# An antibody Fv against a DUF2513 domain-containing protein

The starting design was an antibody Fv modelled against a helical patch and adjoining loop of its target, a DUF2513 domain-containing protein. All structures and changes in binding described here were predicted, not measured.

Target sequence: MTIAGYIKQRFSYIGEMSDVGASDFALDFGFNADKEASTEDKKLIGTLIDGFIEKNILHPTSVDESGFSASWSVDSIKTHIKLLLKKYGIDLNEETAAIVGLSVIKDVSDIW

Starting design: VH: QVQLQESGPGLVKPSQTLSLTCSFSGFSSSTVGQGWGWIRQPSGKGLEWLAYIFGGDVTVYNPSLKSRLTISKDTSKNQVSLKITSVTAADTAVYFCARGFFYIFNYWGQGTLVTVSS VL: DIQMTQSTSSLSASVGDRVTITCRASQRISRSLAWYQQKPGKAVKLLIYYASRLQSGVPSRFSGSGSGTDYTLTISSLQQEDFATYFCQQYYDSPRTFGQGTKLEIK

The predicted pose of the binder on its target:
């Protein structure tokens, strides 16, 4: 299984990731998308993807660095999630879309 | 301003354990996918990738040195440490700590020289 | 182990020159190659990753190319601050290995 294939598999519980999206994700994080995934690669990629999904998709917030944080508005959070989903070609399943408060209706943005 | 600074013993006798510490500051905790590692450069020679730590406990070692290497991170002290057991003259090098994507490093310290000599 | 060979250990050029530094892998590495710049007394800098992707903050006069086993770093118009040693690194497979370096000397 290639690294891109493994990335797609690890994202599958939240939705479908495109082949191009999986390749772009691999390259952005310093992996070779077409290489056969080693046991070492799978361990690192798995840990990375679990953290990425939790911090950027399921529970995105402003970072609380030097005291009380400024939280993102609901609209800013949704915009950030949509940009990441588009960047990596992720089509959320209905369950995950409902959890994060996003519409599952595709192409509505193209009409606007 | 991001900073990485190595600290080491300077001189170590053969067969002892070499301990190195890297202090870091100015890095955002929100950056996903970056960790900490060690690279060394023997005098007049090329760079040698040693070890990497990601998250709290995911570690990767150079297989030829794995039995002698231990990398660890103390988040409360903003420190990453490397230990090399049973050192010989071949372990004399400048040691760099670095931050980056698992296998490649985009932020490096200035390095610290360690000499193994009887 | 994958061996990385930089056949030229030292290269002299003048300010304004186009300079090419080469790196060869002992097997195909599928563009999993990075370039670093090392100056005495300075932190090592990552220049290029994935053979041709420019690291943020690196001047556009630096570029990388190659595939398979043969890779190059090009400086399109050499500046005085580009005097340094340049290392390639493969990260295709374990252990991650570096070339021996090419020292760029400005005439």
């Amino acid at each position: 299984m290639t690294i891109a294939g493994y990335i797609k598999q690890r994202f599958s519980y939240i939705g479908e990731m495109s082949d191009v999206g999986a390749s772009d994700f691999a390259l952005d994080f310093g992996f070779n998308a077409d290489k056969e995934a080693s046991t070492e690669d799978k361990k690192l990629i798995g840990t990375l993807i679990d953290g990425f999904i939790e911090k950027n998709i399921l529970h995105p917030t402003s970072v609380d660095e030097s005291g009380f944080s400024a939280s993102w508005s609901v609209d800013s959070i949704k915009t950030h999630i949509k940009l990441l989903l588009k960047k990596y070609g992720i089509d959320l399943n209905e369950e995950t879309a409902a959890i994060v408060g996003l519409s599952v209706i595709k192409d509505v943005s193209d009409i606007w | 301003q991001v900073q990485l600074q190595e600290s080491g013993p300077g001189l170590v006798k053969p067969s002892q354990t070499l301990s190195l510490t890297c202090s870091f500051s100015g890095f955002s905790s929100s950056t996903v996918g970056q960790g900490w590692g060690w690279i060394r450069q023997p005098s007049g020679k090329g760079l040698e990738w040693l070890a990497y730590i990601f998250g709290g406990d995911v570690t990767v070692y150079n297989p030829s040195l794995k039995s002698r290497l231990t990398i660890s991170k103390d988040t409360s002290k903003n420190q990453v440490s490397l230990k090399i057991t049973s050192v010989t003259a071949a372990d004399t090098a400048v040691y760099f700590c670095a931050r980056g994507f698992f296998y490649i490093f985009n932020y490096w310290g200035q390095g610290t020289l360690v000499t193994v000599s009887s | 182990d994958i061996q990385m060979t930089q056949s030229t250990s030292s290269l002299s050029a003048s300010v304004g020159d186009r300079v090419t530094i080469t790196c060869r892998a002992s097997q195909r590495i599928s563009r999993s190659l990075a370039w670093y710049q090392q100056k005495p007394g300075k932190a090592v800098k990552l220049l290029i990753y994935y053979a041709s992707r420019l690291q943020s903050g690196v001047p556009s006069r630096f570029s990388g190319s190659g595939s398979g086993t043969d890779y190059t770093l090009t400086i399109s118009s050499l500046q005085q601050e580009d005097f340094a040693t340049y290392f390639c690194q493969q990260y295709y497979d374990s252990p991650r290995t570096f070339g021996q370096g090419t020292k760029l000397e400005i005439k």

Numbering is sequential along each chain, and antibody residues are marked VH or VL. The VH loops covered a hydrophobic surface formed by target Phe29, Phe31, Leu44, Leu48 and Phe52. VL lay along the target's loop from Gly30 to Lys35, while VL Arg53 and VL Arg96 formed salt bridges with target Asp28 and Glu40, respectively.

## The Leu44 helix and the neighbouring loop

The first candidate was VH Val60Leu/VL Gln55Arg. The valine had rested on target Glu40 and Leu44, while the glutamine had no steady target contact. The pair underperformed the starting design in silico. It could not be placed reliably, leaving the cause open.

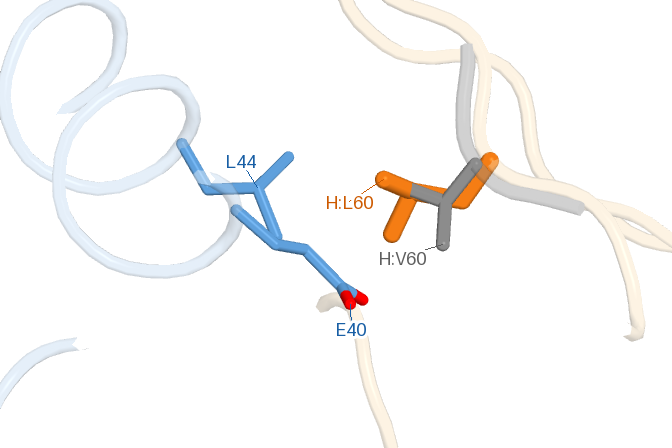
VH Val60Leu beside target Glu40 and Leu44, with the old side chain gray, the new one orange and target residues blue. In every panel, a dashed line is a polar contact in that particular model; the text counts only contacts that most of the models share.

VH Val58Ser/VH Tyr103Asn replaced a valine lying against target Lys43, Leu44 and Thr47, and a tyrosine that covered target Phe31 and Leu44 and hydrogen-bonded to Glu40 and Asp41. Predicted affinity was lower. The pose was uncertain, but smaller polar side chains may have covered Leu44 poorly.

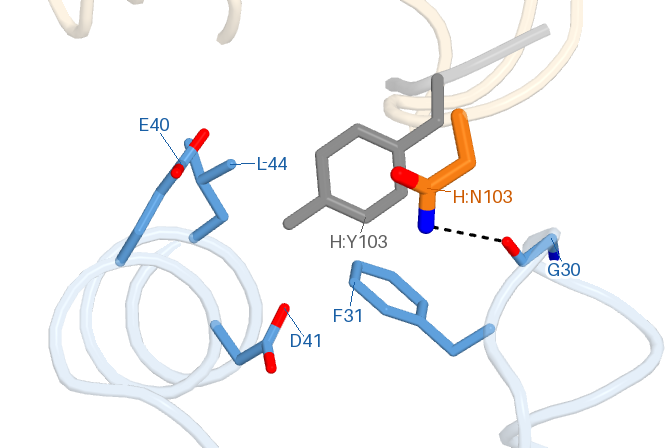
VH Tyr103Asn with target Phe31, Glu40, Asp41 and Leu44.

In VH Ser28Asn/VL Tyr92Ser, the original serine had grazed target Glu65, whereas the tyrosine had met target Lys35 through packing and a backbone hydrogen bond. This candidate came out behind in the prediction. Lost ring packing was a possible cause, though no dependable structure supported it.

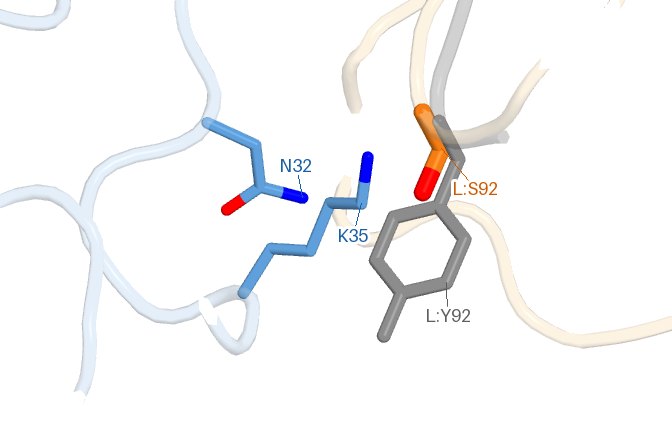
VL Tyr92Ser near target Asn32 and Lys35.

VH Val60Leu/VH Tyr103Pro changed residues that had both touched target Glu40 and Leu44. It underperformed in silico, and without a trustworthy pose neither substitution could be singled out.

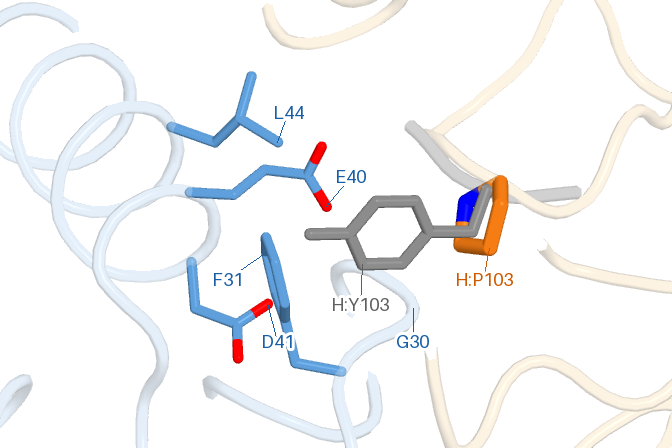
VH Tyr103Pro, overlaid on the earlier design's pose, with target Phe31, Glu40, Asp41 and Leu44.

## The surface from Leu27 to Asn32

VH Phe102Met/VL Ser32Gln altered a ring nestled among target Phe31, Leu44 and Leu48 and a serine hydrogen-bonded to target Asn32. Predicted affinity fell. The new contacts were unresolved; flexible methionine may have fitted less snugly, or glutamine may have been too long for the hydrogen bond.

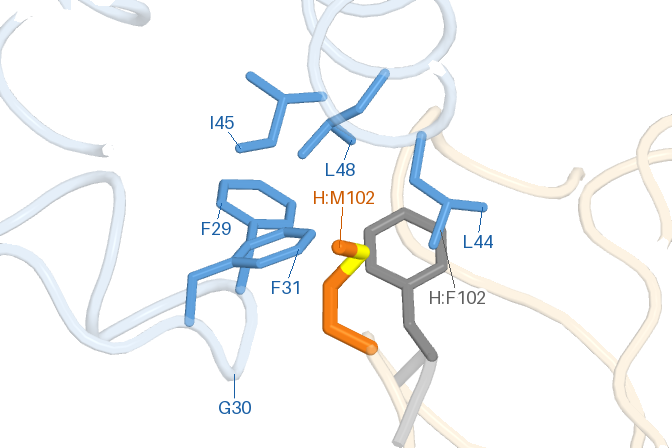
VH Phe102Met, overlaid on the earlier design's pose, among target Phe31, Leu44 and Leu48.

Next came VH Phe101Arg/VL Ser30Phe. The original phenylalanine had leaned on target Phe29, and the serine had made a backbone hydrogen bond with target Asn32. The candidate ran about level in the prediction and was not retained. The backbone bond survived, and the new arginine lay against target Asp28 and Phe29, hydrogen-bonding to the Asp28 backbone. However, VL Arg53 lost its salt bridge with Asp28, so gain and loss may have cancelled.

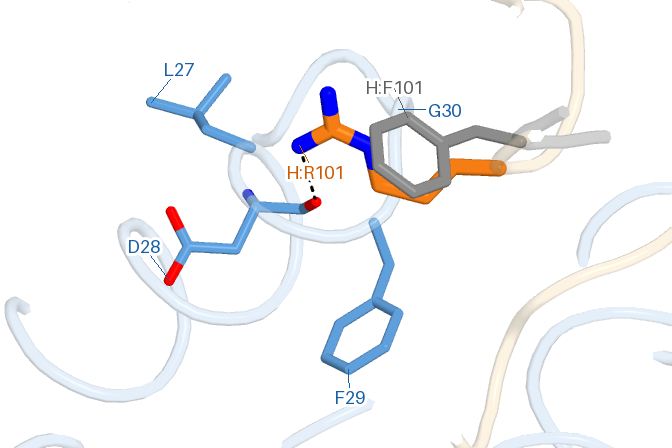
VH Phe101Arg beside target Asp28 and Phe29.

VH Val60Ile/VL Tyr50Asp enlarged the valine beside target Glu40 and Leu44 and removed a ring that had covered target Leu27. It came out behind in the prediction, leaving the starting design as the current lead. No clear pose emerged, but a carboxylate would plausibly be a poor partner for leucine.

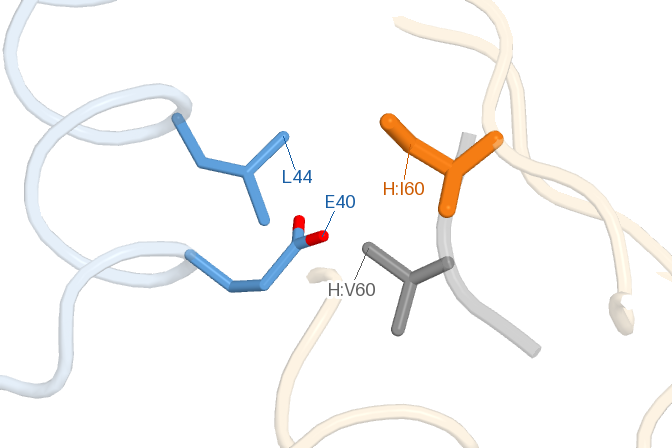
VH Val60Ile with target Glu40 and Leu44.

## CDR-H1 and CDR-H2 along the helix

In VH Phe54Tyr/VH Gly55Gln, the phenylalanine had sat on target Thr47 and Leu48, and the glycine had lacked a steady partner. This candidate far outperformed the starting design in silico and became the current lead. Tyrosine kept the same packing, and glutamine only brushed Thr47, so the contacts did not explain so large a gain.

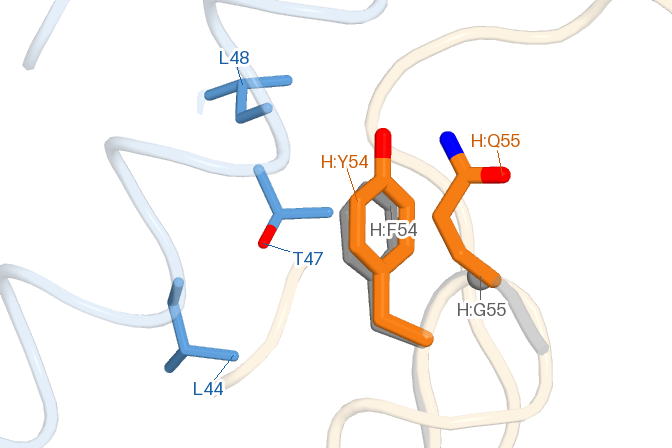
VH Phe54Tyr/VH Gly55Gln against target Leu44, Thr47 and Leu48.

On that background, VH Val32Thr/VL Tyr92Ser replaced a valine touching target Gly51, Phe52 and Lys55, and the tyrosine on target Lys35. Predicted affinity was lower. Threonine settled against target Phe29, Leu48 and Phe52, while serine kept the backbone bond to Lys35 but lost the packing. A ring may suit lysine's long hydrocarbon stem better, although the threonine's shift could also have mattered.

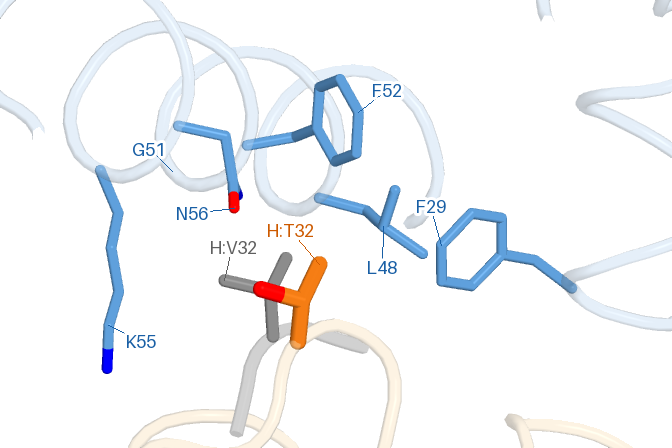
VH Val32Thr among target Phe29, Leu48, Gly51, Phe52 and Lys55.

VH Tyr54Phe/VL Tyr92Asp took the hydroxyl from the ring on target Thr47 and Leu48 and exchanged the ring on target Lys35 for an acid. It came out far behind the current lead in the prediction. Its placement was unreliable, and any attraction between aspartate and lysine was apparently insufficient.

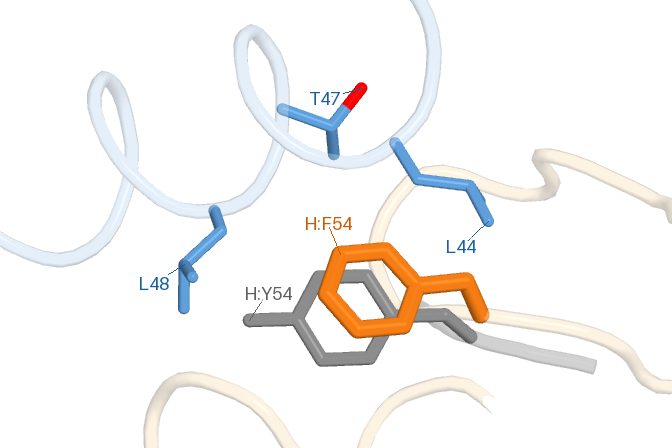
VH Tyr54Phe with target Leu44, Thr47 and Leu48.

VH Tyr54Leu/VL Ser32Phe changed the same ring on the helix, together with the serine bonded to target Asn32. Predicted affinity was far lower. The geometry remained uncertain, but leucine offers no flat aromatic face and a phenylalanine side chain cannot replace serine's hydrogen bond; either might have contributed.

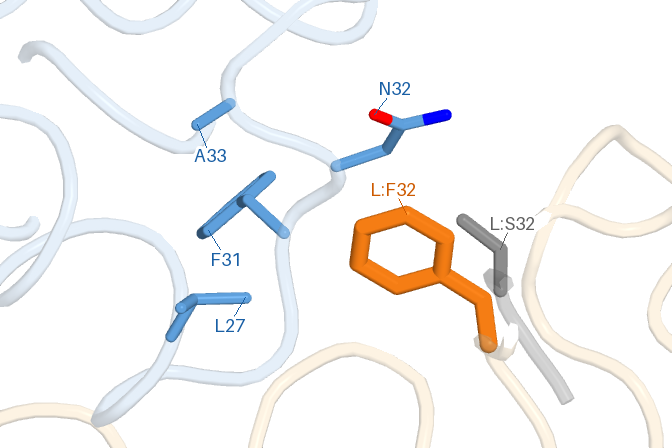
VL Ser32Phe near target Leu27, Phe31 and Asn32.

VH Val32Asp/VH Tyr54Phe put a charge where valine had met target Gly51, Phe52 and Lys55, and again trimmed the ring on target Thr47 and Leu48. The pair underperformed in silico. Phenylalanine preserved the ring's contacts, but aspartate merely skimmed target Phe29, and VL Arg53 lost its salt bridge to target Asp28. The cost of burying a charge against Phe52 was a likely factor.

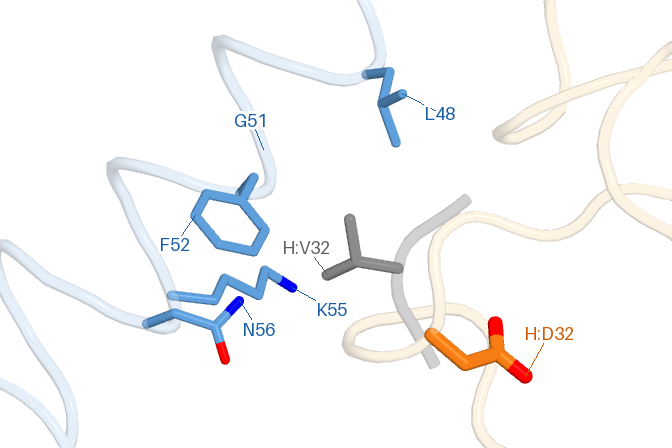
VH Val32Asp beside target Gly51, Phe52 and Lys55.

## CDR-H3 and the surroundings of Leu44

VH Phe101Ile/VH Phe102Pro replaced the ring on target Phe29 and its neighbour on target Phe31, Leu44 and Leu48. It came out ahead in the prediction and became the current lead. Both smaller residues kept those partners. VH Tyr52 and VH Tyr54 now reached target Leu44, and VL Tyr91 regained contact with target Gly30. A more compact, stiffer loop may have let its neighbours sit closer.

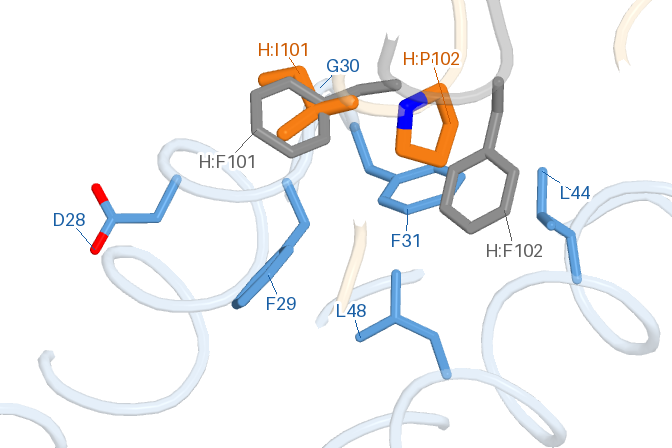
VH Phe101Ile/VH Phe102Pro with target Phe29, Phe31, Leu44 and Leu48.

In VH Val58Gln/VL Tyr92Gln, the valine had pressed against target Lys43, Leu44 and Thr47, and the tyrosine against target Asn32 and Lys35, with a backbone bond to the latter. This candidate underperformed by a wide margin in silico. No reliable arrangement was found; flexible polar side chains may have been poor replacements for that packing.

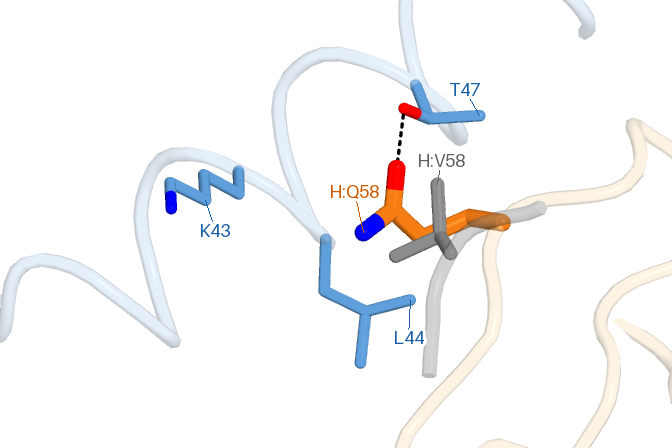
VH Val58Gln against target Lys43, Leu44 and Thr47.

VH Tyr54Phe/VH Tyr103Gly changed a tyrosine resting on target Leu44, Thr47 and Leu48, and another that covered target Phe31 and Leu44 and hydrogen-bonded to Asp41. Predicted affinity was higher than the current lead's, and both substitutions were kept. Phenylalanine retained Leu44 and Leu48, while glycine scarcely reached target Gly30.

Elsewhere, VH Gln55 gained a hydrogen bond to the target's Thr47 backbone, VL Ser94 gained one to target Glu40, and VH Ile101 met target Gly30. VH Tyr52 withdrew from target Leu44, and VH Pro102 from Leu44 and Leu48. Removing the bulky side chain may have let the Fv resettle. Asparagine and proline at VH 103 had been tried with different companions and the original loop, so any benefit might depend on glycine or on its surroundings.

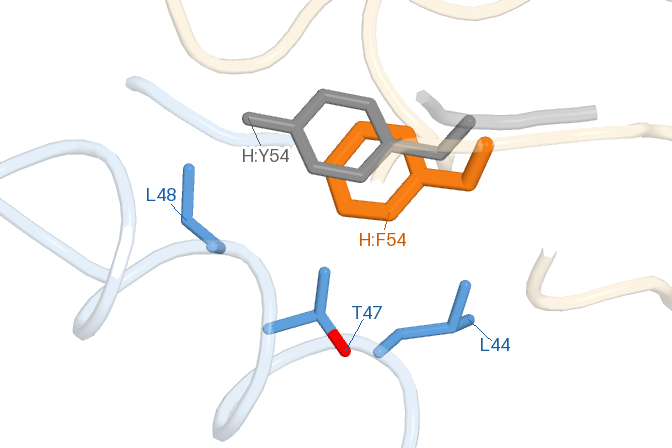
VH Tyr54Phe beside target Leu44, Thr47 and Leu48.

## The interface as a whole

The best design carried VH Gly55Gln/VH Phe101Ile/VH Phe102Pro/VH Tyr103Gly, with VL unchanged. It far outperformed the starting design in silico, and its interface was modelled with confidence.

Final design: VH: QVQLQESGPGLVKPSQTLSLTCSFSGFSSSTVGQGWGWIRQPSGKGLEWLAYIFQGDVTVYNPSLKSRLTISKDTSKNQVSLKITSVTAADTAVYFCARGIPGIFNYWGQGTLVTVSS VL: DIQMTQSTSSLSASVGDRVTITCRASQRISRSLAWYQQKPGKAVKLLIYYASRLQSGVPSRFSGSGSGTDYTLTISSLQQEDFATYFCQQYYDSPRTFGQGTKLEIK

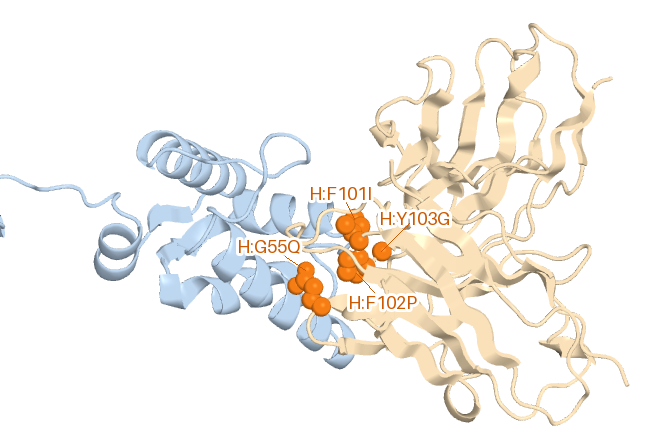
The final complex, with the target pale blue, the binder pale orange and side chains that differ from the start as orange spheres.

Because substitutions came in pairs, preferences at single positions remained inferences. Along the target's helical face, the predictions favored valines at VH 32, 58 and 60, and an aromatic ring at VH 54 beside glutamine at VH 55; the ring's hydroxyl was dispensable in the final setting. Over target Phe29 to Phe31, they favored a compact run of isoleucine, proline and glycine at VH 101 to 103.

In VL, the favored designs kept Tyr50 on target Leu27, a small Ser32 bonded to target Asn32, Tyr92 on target Lys35 and Arg96 paired with target Glu40. The predictions argued against combinations that put acids at packing positions, enlarged VH Val60 or VL Ser32, made VH Val32 or VH Val58 polar, or removed the ring of VL Tyr92.